Binder substitutions against Excinuclease ABC subunit A

The target is Excinuclease ABC subunit A from Rhodobacterales.

Target sequence, possibly a single domain: MTKLSITVLMLGLLSLAGAEASAFTAREGSRVNPVSERVFEVVPKAGGLGRNFWCAAGDYAQRALKSSWQAHVYVSRARGKSETTHRRSAVQFTLDPALAGSPEKGAYRSVNALERGDNMRVRDAFNLCSQLPVGF

Starting binder: QHFDLNNPEDELKAYMEARDRLEALIEANMGTGKGREYMRKLDELDEAYDRGEPKELIEKYLQ

This is the structural model for those sequences.
Amino acid sequence: MTKLSITVLMLGLLSLAGAEASAFTAREGSRVNPVSERVFEVVPKAGGLGRNFWCAAGDYAQRALKSSWQAHVYVSRARGKSETTHRRSAVQFTLDPALAGSPEKGAYRSVNALERGDNMRVRDAFNLCSQLPVGF
Amino acid sequence: QHFDLNNPEDELKAYMEARDRLEALIEANMGTGKGREYMRKLDELDEAYDRGEPKELIEKYLQ
Repeated sequence: MTKLSITVLMLGLLSLAGAEASAFTAREGSRVNPVSERVFEVVPKAGGLGRNFWCAAGDYAQRALKSSWQAHVYVSRARGKSETTHRRSAVQFTLDPALAGSPEKGAYRSVNALERGDNMRVRDAFNLCSQLPVGF
Repeated sequence: QHFDLNNPEDELKAYMEARDRLEALIEANMGTGKGREYMRKLDELDEAYDRGEPKELIEKYLQ
């Protein structure tokens, strides 16, 4: 009884401290966390534009996932509650078109729309990092 | 348009509409002091939404 309690308490304390650790911070400042094997979510800073989401997604795809610049990054889930943090706003992305409804490559409504199926090349998403507002 | 802000799904939709309006203003005023002021308003709206206190700002920006 007594010996079991010490081990259980240590594991229980770690579980209670459950950190919302981010595996990746984009150069733009957003956190990017895997949701599943092929889906990741961008958890933005307050005040982020659509450019911020695409910049962070492209950065993660290239640096963390080692994608080619010609691969496409797709919105797999529009804005909603984060699945990896306590934040109430995140957008999910994938490099797998099947997980985004198999849209036409390069189709997106607008940079700010962030609707399922919107996609661009990783290079184009990353290039939006140079178009973020000055003094942001 | 006719959101019940006590309904969580409507609250999210209204928040996104308010964001869309501020984003359009930011894009139209990019690189100016007015654009930076709209960026501060968007920051405030996003922070209020994350705190669970967005209703006043949502209503303000949906006017």

Every structure and binding outcome here comes from computation, and none from experiment.

1. Variant p.Glu27Arg gives a large loss of predicted affinity. In the starting binder, Glu27 on helix 1 forms a salt bridge with target Arg51. Arginine reverses the charge, probably turning attraction into repulsion, and the variant has no reliable bound arrangement. The starting binder remains the parent sequence, the best so far and the basis for the next round.

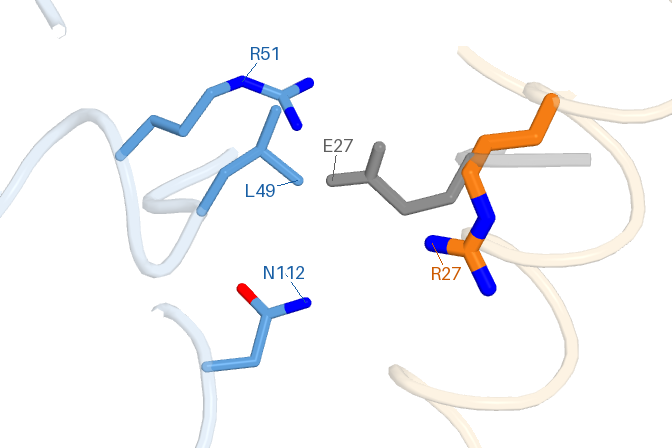
Binder p.Glu27Arg, with the old side chain in gray, the new one in orange, and target Leu49, Arg51 and Asn112 in blue. Dashes in these pictures mark polar contacts in a single prediction; only those that persist from model to model count as bonds in the text.

2. For p.Leu42Thr, the predicted change in binding is a steep decrease. Binder Leu42, on helix 2, rests against target Gly47. Glycine leaves its backbone accessible to a neighboring side chain, and threonine, shorter and more polar than leucine, likely covers it poorly. Leu42 stays.

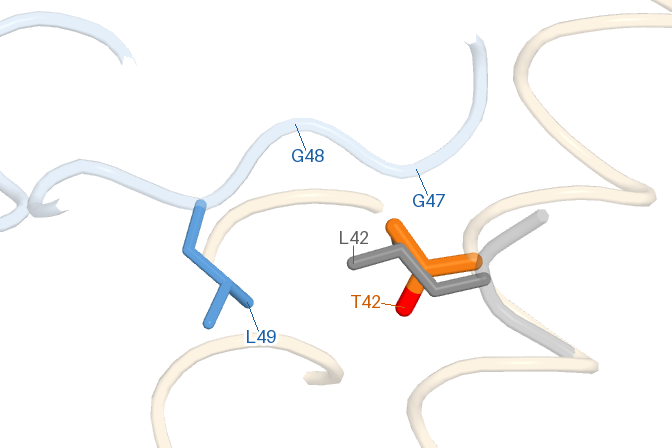
Binder p.Leu42Thr beside target Gly47, Gly48 and Leu49.

3. With p.Glu11Asp and p.Gly52Gln together, modelled binding goes down sharply. Binder Glu11, on helix 1, pairs with the charge of target Arg88, which the binder's loop residue Gly52 only grazes. Aspartate may be too short for that salt bridge, or glutamine may strain a loop suited to glycine. The effects cannot be separated, and both substitutions are dropped.

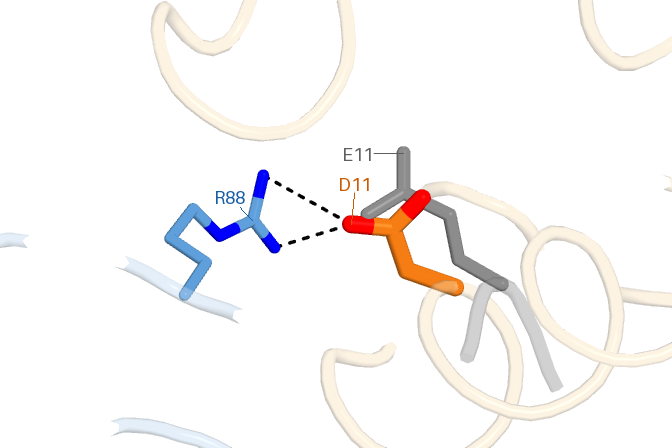
Binder p.Glu11Asp with target Arg88.

4. The pair p.Asp46Val and p.Gly52Val is predicted to make the design bind far worse. Binder Asp46, on helix 2, lies against target Ala46 and hydrogen bonds to the backbone of target Gly47. A valine side chain cannot make that bond, although a branched residue at binder loop position 52 could also be responsible. Neither is kept.

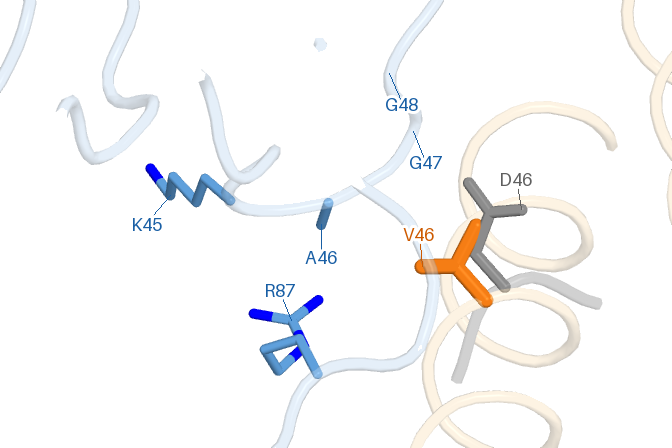
Binder p.Asp46Val among target Lys45, Ala46, Gly47, Gly48 and Arg87.

5. The binder is modified through p.Glu23Leu and p.Ile26Val, and its computed affinity falls a long way. Both sit on helix 1, where Glu23 touches target Asn112 and Ile26 meets target Leu49. Leucine removes a polar group beside an amide, while valine trims a hydrophobic contact. Either could matter, and the parent sequence is unchanged.

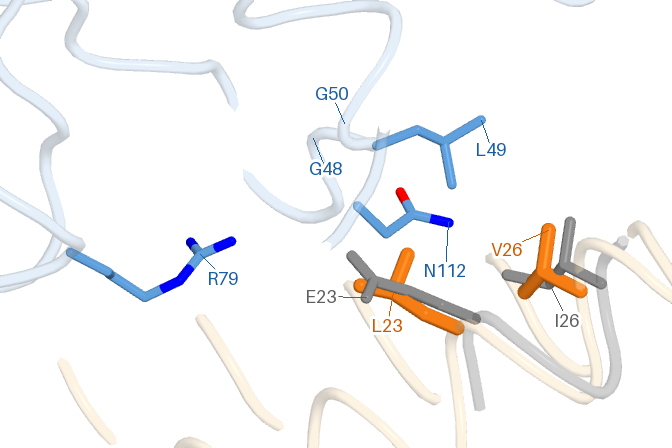
Binder p.Glu23Leu and p.Ile26Val near target Gly48, Leu49, Gly50, Arg79 and Asn112.

6. Variant p.Asp50Leu brings a large loss of predicted affinity. Binder Asp50, on helix 2, sits against target Arg87, forms a salt bridge with it, and hydrogen bonds to the backbone of target Arg88. Leucine branches similarly but offers neither charge nor a side-chain acceptor, which probably explains the loss. It is not carried forward.

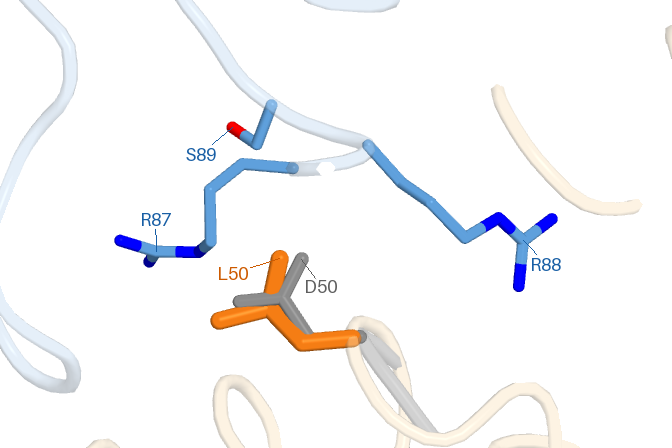
Binder p.Asp50Leu, laid onto the earlier design's pose, with target Arg87, Arg88 and Ser89.

7. For p.Glu23Tyr, the computed effect on binding is a large decrease. Binder Glu23 contacts target Asn112 in the parent sequence, whereas the tyrosine variant cannot be placed on the target with confidence. The ring may be too bulky, or the carboxylate itself may be needed. Glu23 is retained.

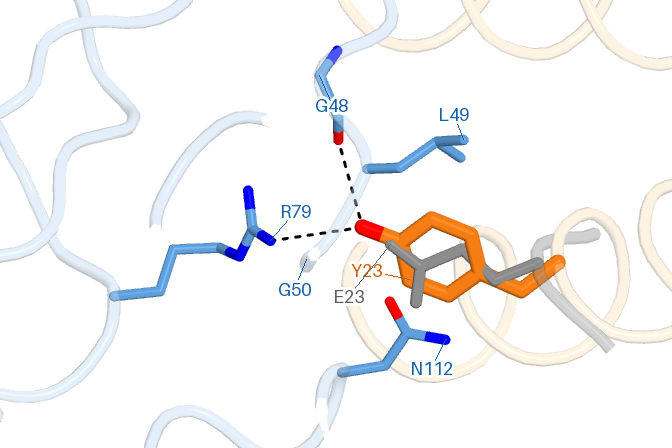
Binder p.Glu23Tyr with target Gly48, Leu49, Gly50, Arg79 and Asn112.

8. With p.Glu23Leu alone, expected binding goes down steeply. This substitution is therefore damaging without its partner from round 5, whose own effect remains unknown. Since both leucine and tyrosine fare badly beside target Asn112, loss of glutamate's charge or polarity is a more economical explanation than ring size. The parent sequence stands.

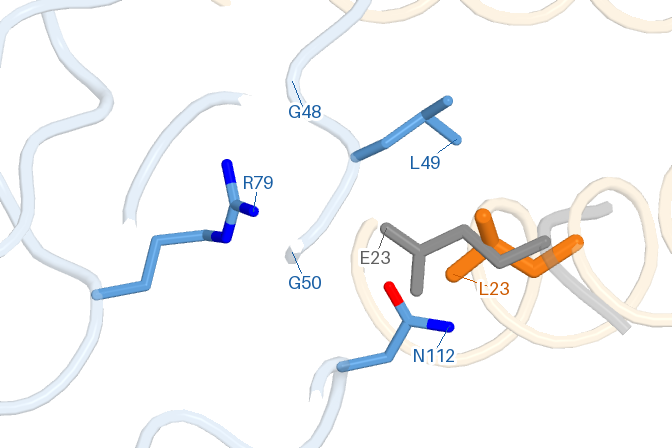
Binder p.Glu23Leu with target Gly48, Leu49, Gly50, Arg79 and Asn112.

9. The substitution p.Arg19Lys makes for a much weaker predicted binder. Binder Arg19, on helix 1, hydrogen bonds to the backbone of target Gly48 and lies against target Arg79 despite their like charges. Lysine preserves the charge but lacks the flat guanidinium group, so reach and bonding geometry appear to be what count. Arg19 stays.

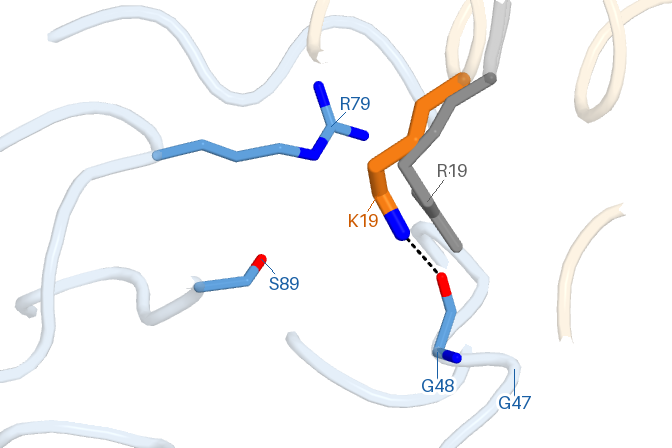
Binder p.Arg19Lys near target Gly47, Gly48, Arg79 and Ser89.

10. The binder is altered through p.Asn6Asp and p.Asp50Glu, and its predicted affinity rises. Binder position 6, in a loop, has no lasting target contact before or after. Glu50 keeps aspartate's interactions with target Arg87 and Arg88, and adds packing against Arg88 and a hydrogen bond to the backbone of target Ser89. The extra methylene plausibly lets the acid reach further into this loop, though neither substitution is tested alone. Both enter the parent sequence.

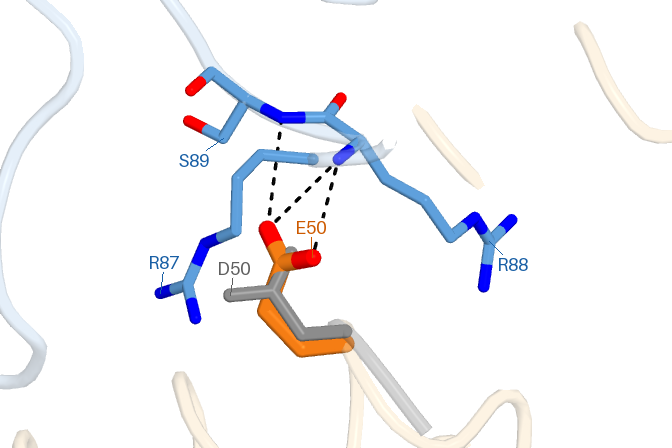
Binder p.Asp50Glu beside target Arg87, Arg88 and Ser89.

11. Variant p.Glu50Gln shows a large loss of modelled affinity against the new parent sequence. Glutamine is about the size of glutamate and can still hydrogen bond, but it cannot form the salt bridge with target Arg87. No dependable complex emerges, suggesting that length without charge is not enough. Glu50 is kept.

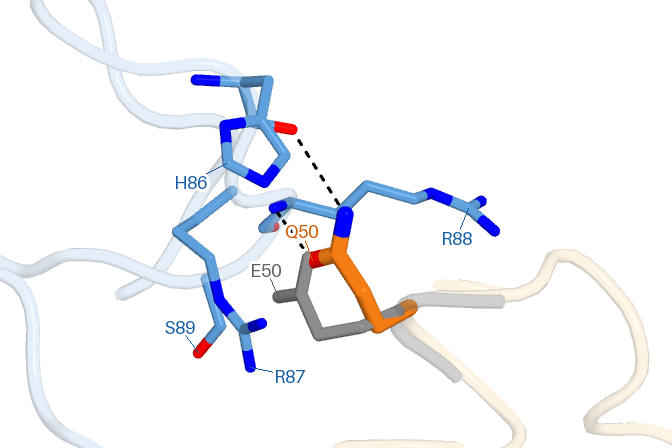
Binder p.Glu50Gln with target His86, Arg87, Arg88 and Ser89.

12. For p.Glu50Ala, the predicted change in binding is a sharp decrease. Alanine removes the carboxylate that engages target Arg87 and the backbone of target Arg88 and Ser89. Together with leucine and glutamine, this points to a need for an acid at binder position 50. Alanine is discarded.

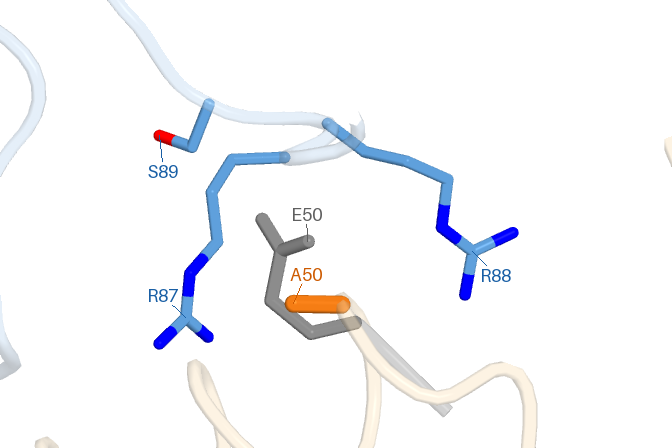
Binder p.Glu50Ala with target Arg87, Arg88 and Ser89.

13. With p.Leu12Phe and p.Arg40His, computed binding goes down heavily. Binder Leu12, on helix 1, only brushes target Arg79 and Gly80, and binder Arg40, on helix 2, has marginal contact with target Phe136. Both substitutions put rings at the edge of the interface, but such light contacts do not explain the loss. Neither goes forward.

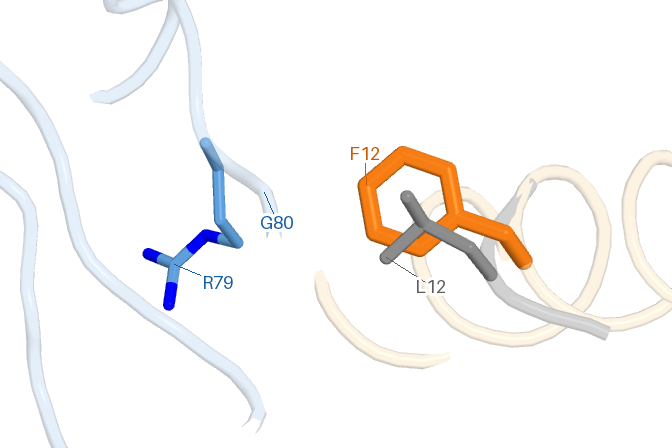
Binder p.Leu12Phe near target Arg79 and Gly80.

14. Combining p.Glu23Tyr with p.Met39Phe is expected to make the design bind far worse. Binder Met39, on helix 2, nestles against target Pro133 and Phe136, where a rigid ring might fit less easily. However, tyrosine beside target Asn112 is already damaging in round 7, so all this shows is that phenylalanine does not rescue it. Both are dropped.

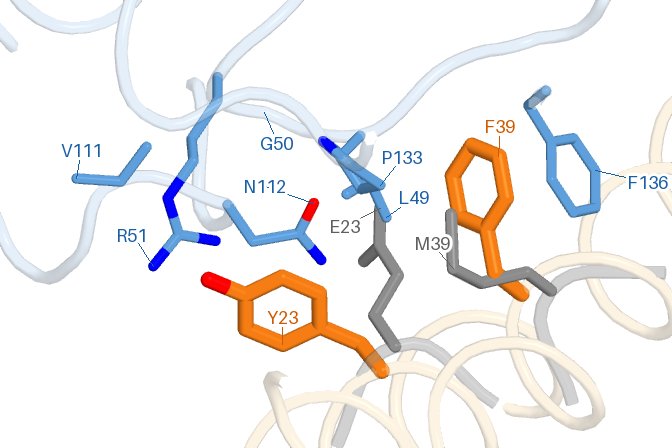
Binder p.Glu23Tyr and p.Met39Phe with target residues including Leu49, Asn112, Pro133 and Phe136.

15. The binder is modified through p.Arg40Ser, and its computed affinity rises. Arg40 on helix 2 only skims target Phe136, and serine makes no persistent target contact, so no new interaction explains the gain. Removing a positive charge may help against this arginine-rich surface. Histidine would largely remove it too, but round 13 also changes binder Leu12. Ser40 joins the parent sequence.

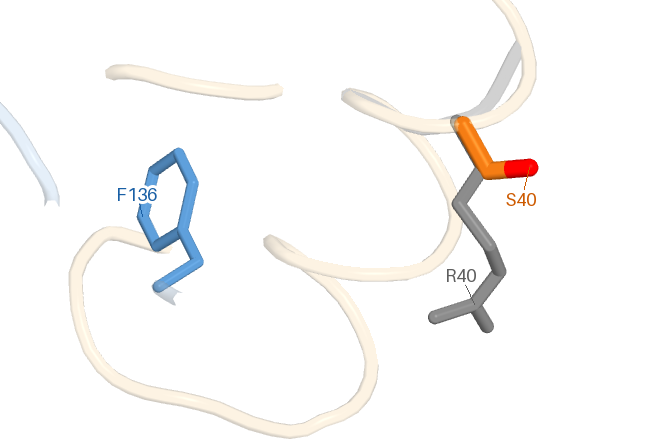
Binder p.Arg40Ser with target Phe136.

16. Variant p.Asp43Ala gives a gain in predicted affinity. Binder position 43, on helix 2, rests against target Ala46 both before and after. Aspartate has no salt bridge there, so a methyl group probably suits the nonpolar contact better and avoids the cost of partly burying a charge. Alanine also favors helices. The substitution is kept.

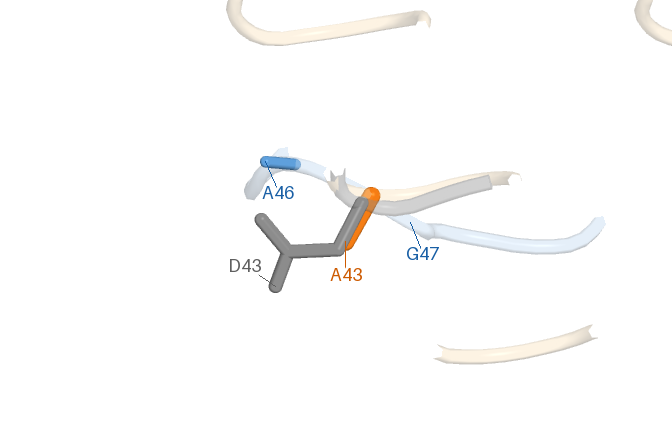
Binder p.Asp43Ala beside target Ala46 and Gly47.

The best design overall carries p.Asn6Asp, p.Arg40Ser, p.Asp43Ala and p.Asp50Glu. It is predicted to bind far better than the starting binder, and its interface is modelled with confidence.

Final binder: QHFDLDNPEDELKAYMEARDRLEALIEANMGTGKGREYMSKLAELDEAYERGEPKELIEKYLQ

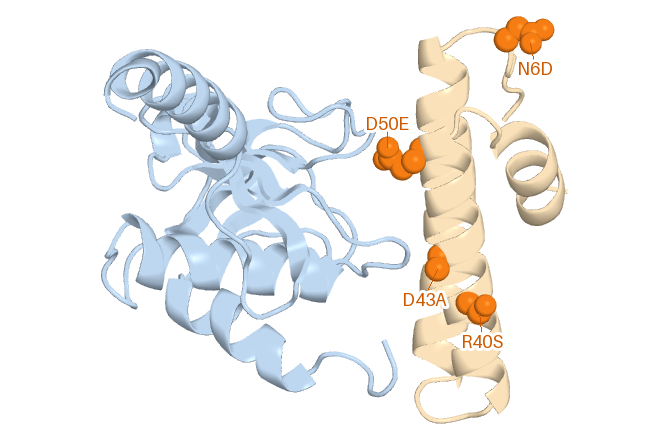
The whole final complex, with the target in pale blue, the binder in pale orange, and side chains that differ from the start as orange spheres.

The predictions favor a binder that meets the target's arginines with acids: Glu11 for target Arg88, Glu27 for target Arg51 and Glu50 for target Arg87. Binder position 50 has the most evidence, with every neutral replacement faring badly and glutamate appearing to reach the target backbone better than aspartate. They also favor keeping binder Arg19 and Asp46, which bond to the backbone of target Gly48 and Gly47 respectively, and binder Glu23 beside target Asn112.

For nonpolar contacts, the favored binder has Leu42 over target Gly47, a small Ala43 against target Ala46, Ile26 on target Leu49, and Met39 against target Pro133 and Phe136. Support for binder positions 11, 26, 39 and 46 is less direct, since they change only in paired substitutions. At peripheral binder position 40, serine is preferred to arginine.

On the binder, the predictions argue against reversing the charge at 27, neutralizing 50, placing leucine or tyrosine at 23, shrinking 42 to threonine, leaving aspartate at 43, or treating lysine as a stand-in for Arg19.